Mutations in a minibinder against an SRPBCC family protein

The target is an SRPBCC family protein from Actinomycetota.

Target sequence: MNDPAAMPGIDPIDRLAVLAAALPGAAVRQRRIAASFEAVWRVIADLEHTLPHYEPGVAGVRVIERSGENLRLLVRHASDREDTMDARLRPGWCLMQSDTVVVAFAARRQGGRTLLAHLEHRRTQPAEPHATEPCPAALAKIDQELRTIEKLATS

Starting binder sequence: MSSFDDKFKIYMKYLREKHPDKAEKIEKLFKSIVEDFNFSEGDTSEEVTKEFFLNVLDNYDEIFN

All structures and outcomes described here are computational predictions, and none has been tested experimentally.

The starting binder serves as the current lead, and the first design adds F39T. Binder Phe39 sits in the loop between helices 2 and 3 and rests against target Ala22. Once F39T is made, the binder is predicted to grip the target far more loosely. No reliable bound arrangement emerges, which suggests that a small, polar threonine cannot replace the ring, either against the target or in supporting the loop.

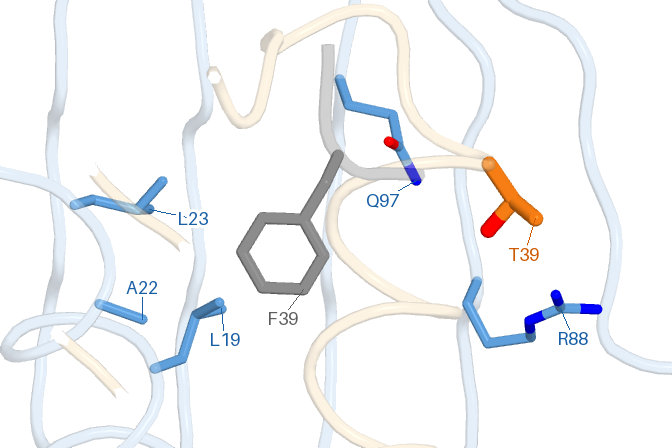
F39T laid onto the earlier pose, with the old side chain gray, the new one orange and target residues, including Leu19, Ala22 and Leu23, blue. In every panel, a dashed line is a polar contact in that particular model; the description keeps to bonds found in a majority of the models.

The next design pairs two loop mutations, F37R and S40E. Phe37 nestles among target Leu19, Leu23, Leu95, Gln97, Val102 and Arg123, while binder Ser40 only grazes Arg123. Introducing the pair greatly decreases predicted affinity, and the binder cannot be placed with confidence. A charge in this largely hydrophobic pocket is a likely cause, although neither mutation is tested alone.

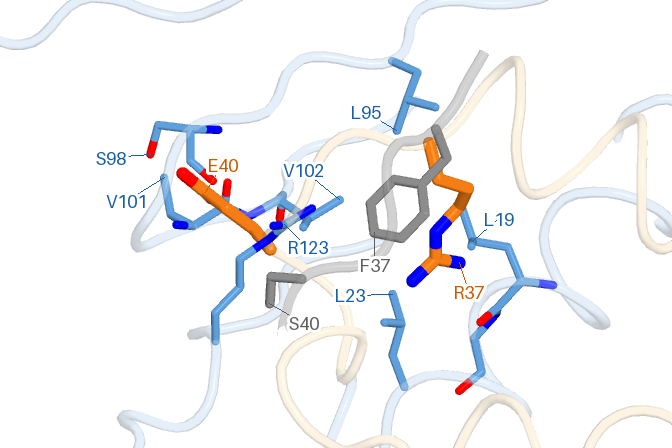
F37R and S40E laid onto the earlier pose, near target Leu19, Leu23, Leu95, Val102 and Arg123.

Another design combines F37H, G42L and F52Y. Phe37 occupies the pocket just described, loop residue Gly42 brushes target Thr124 and His130, and Phe52 in binder helix 3 covers target Val18 and Ala22. Following these mutations, the target is expected to be bound far worse than by the current lead. The binding mode is uncertain. Added polarity at two hydrophobic contacts could be responsible, as could the loss of a flexible glycine.

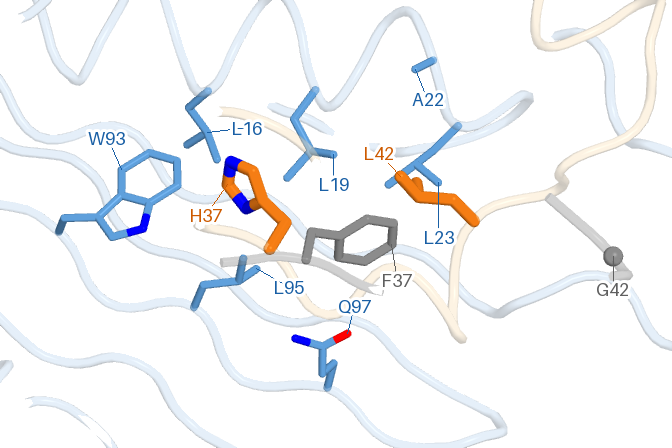
F37H and G42L laid onto the earlier pose, with target Leu19, Leu23, Trp93 and Leu95.

D36S alters the end of binder helix 2. Asp36 forms salt bridges with target Arg88 and Arg90 and hydrogen bonds with Trp93 and, through the backbone, Gln97. Following D36S, the modelled complex shows severely impaired binding and has no dependable geometry. Serine is short and neutral, so it probably leaves the target's arginines without a compensating charge.

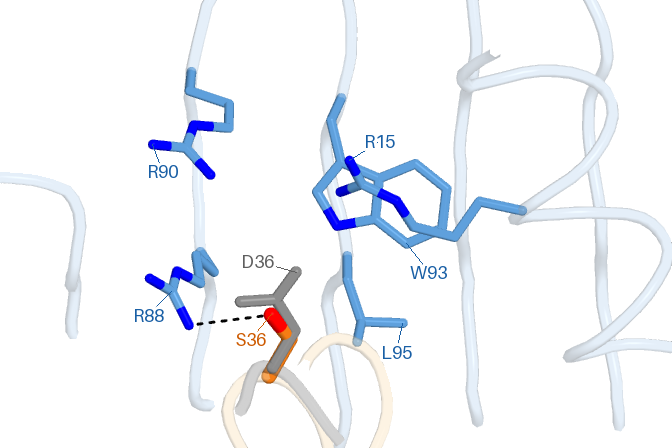
D36S with target Arg15, Arg88, Arg90 and Trp93.

S32I replaces a helix 2 serine that hydrogen bonds to target Arg15. Once it is made, the binder is predicted to hold the target more loosely than the current lead does. Its position on the target becomes unclear. Isoleucine has no hydroxyl to offer the arginine, and its branched side chain may also crowd the site.

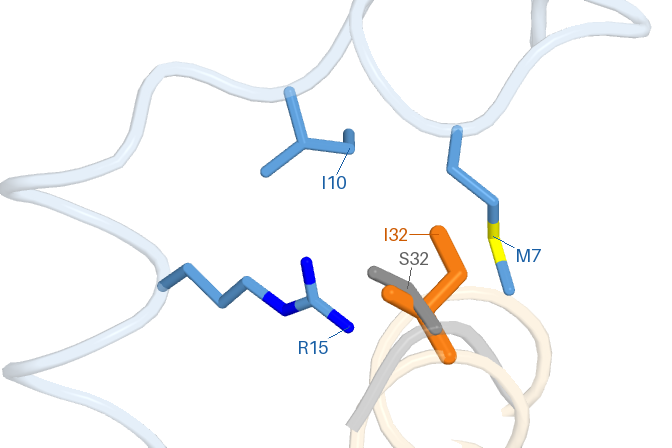
S32I with target Met7, Ile10 and Arg15.

E62D shortens an acidic side chain in helix 3 that only just reaches target Asp14. Introducing it leaves predicted affinity about unchanged, and it is not carried forward. Asp62 is equally peripheral, and binder Ser32 gains a backbone hydrogen bond to target Arg15. Keeping the same charge at the rim of the interface presumably changes little.

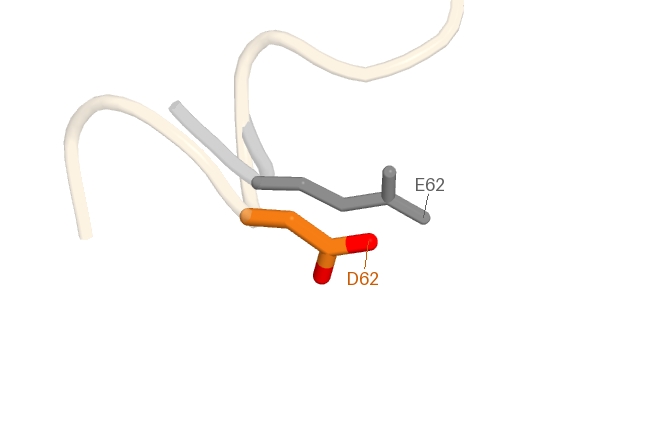
E62D, with no target residue close enough to be drawn.

S32I is next combined with G42P, replacing both the serine bonded to target Arg15 and the glycine skirting target Thr124 and His130. Following the pair, the target is predicted to be bound far worse than by the current lead. No trustworthy placement is found. The loss exceeds that of S32I alone, suggesting that proline adds a penalty by restricting the loop backbone.

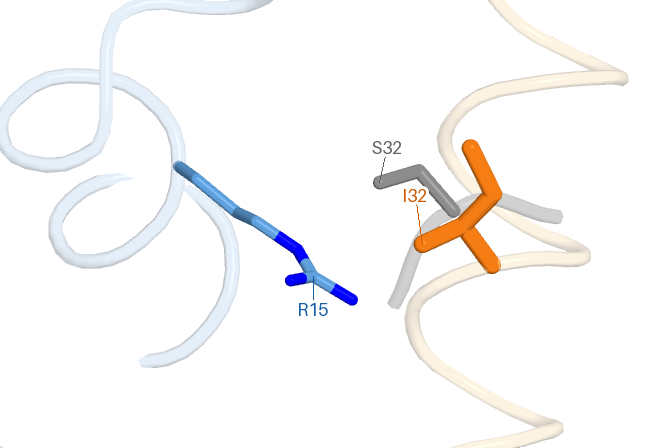
S32I beside target Arg15.

F37M changes only the loop phenylalanine in the pocket around target Leu19, Leu23, Leu95 and Val102. Following F37M, the modelled complex shows essentially unchanged binding, and the current lead keeps Phe37. Methionine retains contact with Leu23, Leu95 and Val102. Elsewhere, binder Phe39 reaches target Leu23, binder Val48 reaches target Ala22, and the backbone hydrogen bond of binder Ser32 appears again. The pocket seems to need hydrophobic bulk more than an aromatic ring.

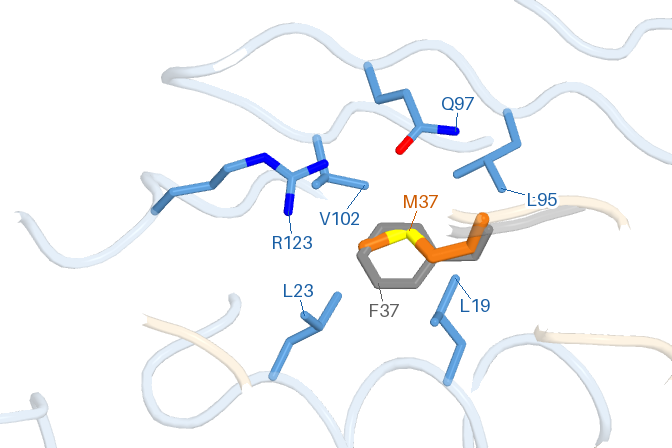
F37M among target Leu19, Leu23, Leu95 and Val102.

I33K changes a helix 2 isoleucine lying against target Arg15, Val18 and Leu19. Once it is made, the binder is expected to grip far more loosely than the current lead. The new contacts cannot be assigned reliably, but lysine would bring a positive charge onto a nonpolar patch beside an arginine, probably costing both desolvation and repulsion.

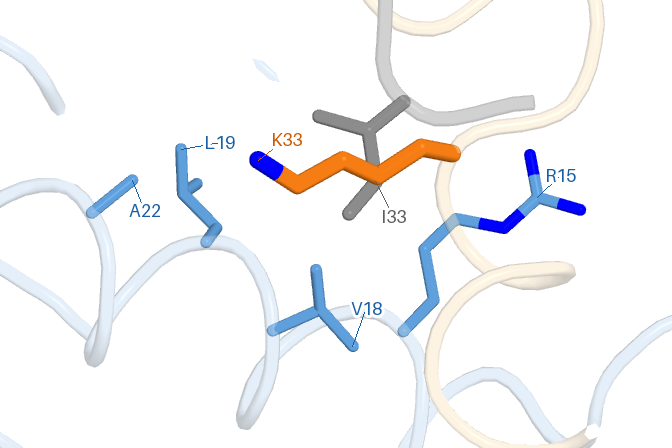
I33K with target Arg15, Val18, Leu19 and Ala22.

D36E adds one methylene to the acid that pairs with target Arg88 and Arg90. Introducing it increases predicted affinity, and this design becomes the current lead. Glu36 preserves the aspartate's salt bridges and hydrogen bonds, adds a salt bridge to target Arg15 and lies against target Trp93 and Leu95. Binder Ser32 also gains its backbone hydrogen bond to Arg15. The longer reach apparently lets the carboxylate engage more of the arginine cluster, consistent with the need for charge suggested by D36S.

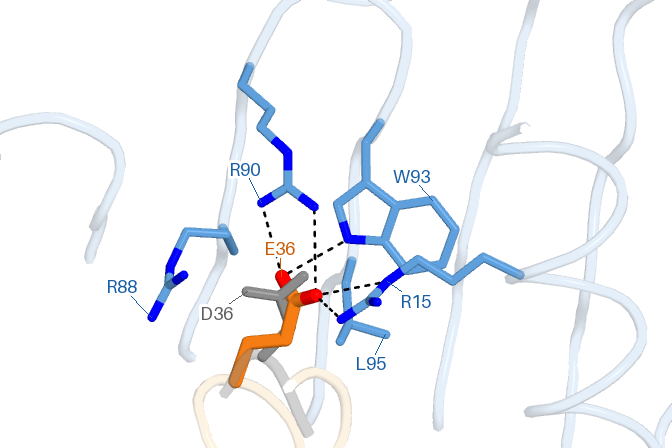
D36E with target Arg15, Arg88, Arg90, Trp93 and Leu95.

N38V alters a loop residue that makes backbone hydrogen bonds to target Gln97 and Arg123. Following N38V, the target is predicted to be bound better than by the current lead, and the mutation is kept alongside D36E. Val38 makes the same bonds, so the contacts do not explain the gain. A beta-branched residue may favor the backbone shape those bonds require.

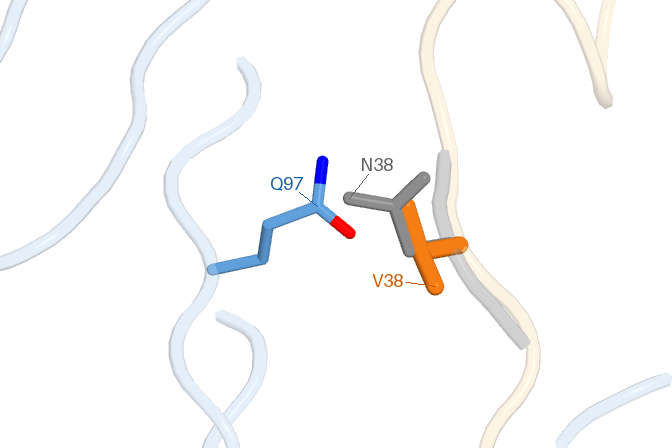
N38V beside target Gln97.

V48D replaces a helix 3 valine that leans on target Pro24 and His130. Following V48D, the modelled complex shows impaired binding, and the valine stays. Asp48 loses the proline contact and scarcely reaches His130, probably because a carboxylate prefers water to this fairly nonpolar surface.

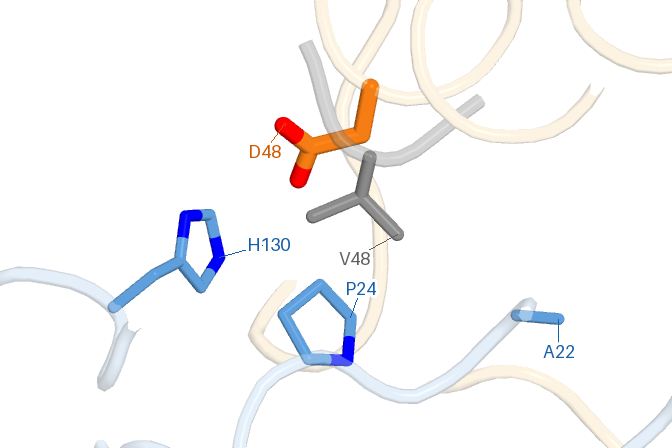
V48D with target Ala22, Pro24 and His130.

L29Y and E62R are made together. In the current lead, Leu29 in helix 2 touches target Val18, and binder Glu62 lies near the like charge of target Asp14. Once both are made, the binder is predicted to grip more tightly, and this design becomes the current lead. Tyr29 spreads across target Ile10, Asp14, Arg15 and Val18 and hydrogen bonds to the backbone of Gly9 and Asp11, while binder Arg62 has no consistent partner. Binder Lys28, Ser40 and Phe64 gain contacts with target Ile10, Arg123 and Asp14, respectively, and binder Phe37 loses target Gln97. The broader tyrosine contact, relief of charge repulsion, or both could account for the gain.

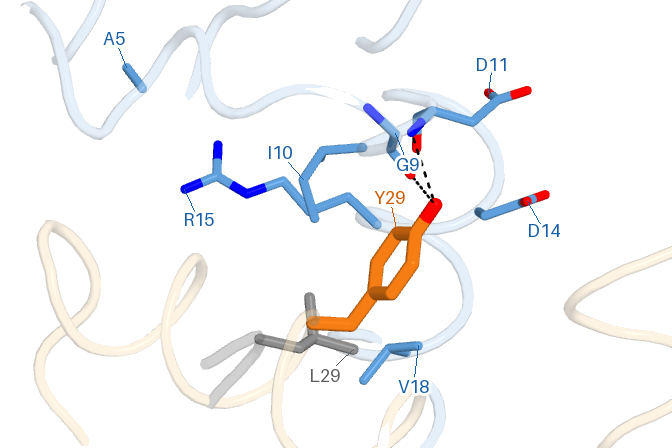
L29Y with target Gly9, Ile10, Asp11, Asp14, Arg15 and Val18.

N55E changes a helix 3 asparagine that now makes only glancing contact with target Ala21. Introducing it greatly decreases predicted affinity, and it is dropped. Glu55 presses against target Val18 and Ala21. Binder Glu36 and Asp43 gain some packing, but binder Lys28 leaves target Gly9 and Ile10, and binder Tyr29 loses its bond to target Asp11. Holding a charge against nonpolar side chains probably costs more than the added contact returns.

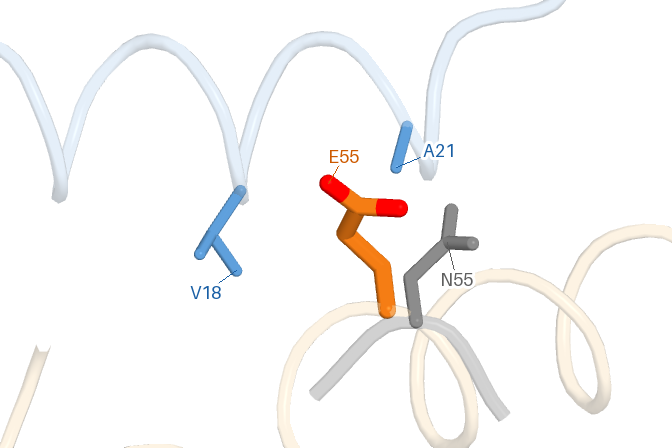
N55E near target Val18 and Ala21, with the old binder laid onto the new pose.

F64I alters the end of helix 3, where Phe64 rests on target Asp14 and Val18. Following F64I, the target is expected to be bound far worse than by the current lead, which is retained. Ile64 makes no lasting contact. Binder Ile63 picks up target Val18, while binder Phe52 loses both Val18 and Ala21. The large ring may therefore help seat the whole helix.

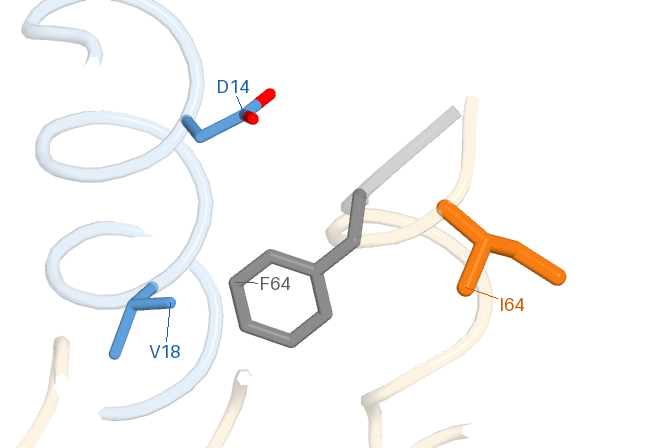
F64I with target Asp14 and Val18.

E51R, F52A and V56I are combined in helix 3. Glu51 hydrogen bonds to target His130, Phe52 covers target Val18, Ala21 and Ala22, and Val56 lightly touches target Ala21. Following these mutations, the modelled complex shows improved binding, and all three are kept. Arg51 lies along target Ala22 and Pro24, Ile56 meets target Val18, and Ala52 makes little contact. Binder Tyr29 shifts a backbone-directed hydrogen bond from target Asp11 to Arg15, binder Glu36 regains packing with target Trp93 and Leu95, and binder Lys28 leaves target Gly9 and Ile10. The enlarged neighbors may take over the surface vacated by the ring, but their contributions cannot be separated.

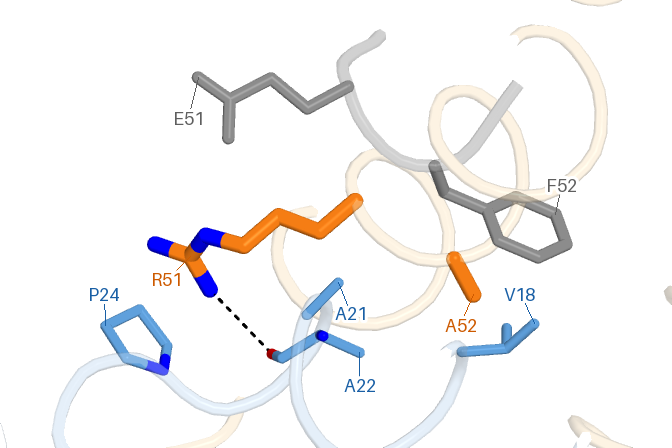
E51R and F52A near target Val18, Ala21, Ala22 and Pro24, with the old binder laid onto the new pose.

This design is the best overall. It carries L29Y, D36E, N38V, E51R, F52A, V56I and E62R, has a confidently modelled interface and is predicted to bind far better than the starting binder.

Final binder sequence: MSSFDDKFKIYMKYLREKHPDKAEKIEKYFKSIVEEFVFSEGDTSEEVTKRAFLNILDNYDRIFN

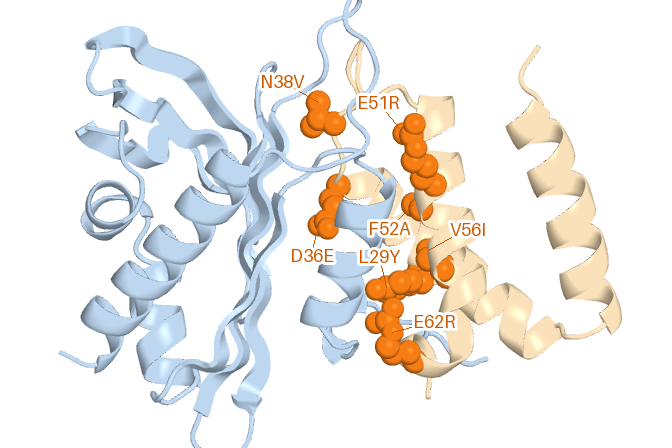
The final complex, with the target pale blue, the binder pale orange and side chains that differ from the start as orange spheres.

The predictions favor a binder anchored by helix 2 and the following loop. Position 36 needs an acid, preferably glutamate, to meet the target's arginine cluster, where it pairs with Arg15 and Arg88 in the final design. Position 37 needs a hydrophobic side chain, phenylalanine or methionine, for the pocket around target Leu23 and Val102. Binder Ser32, Ile33, Val38 and Phe39 are each preferred over the alternative tried, and binder Asp43, never varied, supplies a salt bridge to target Arg123.

Along helix 3, the predictions favor nonpolar contact with target Val18, Ala21, Ala22 and Pro24, and retention of binder Val48 and Phe64. Binder Arg51, Ala52 and Ile56 are supported only as a group. The same holds for binder Tyr29 and Arg62, which in the final design cover target Ile10 and pair with target Asp14, respectively. The changes to avoid are charges at binder positions 33, 48 and 55 and probably 37, loss of the acid at 36 or the hydroxyl at 32, smaller replacements for the rings at 39 and 64, and probably proline at 42.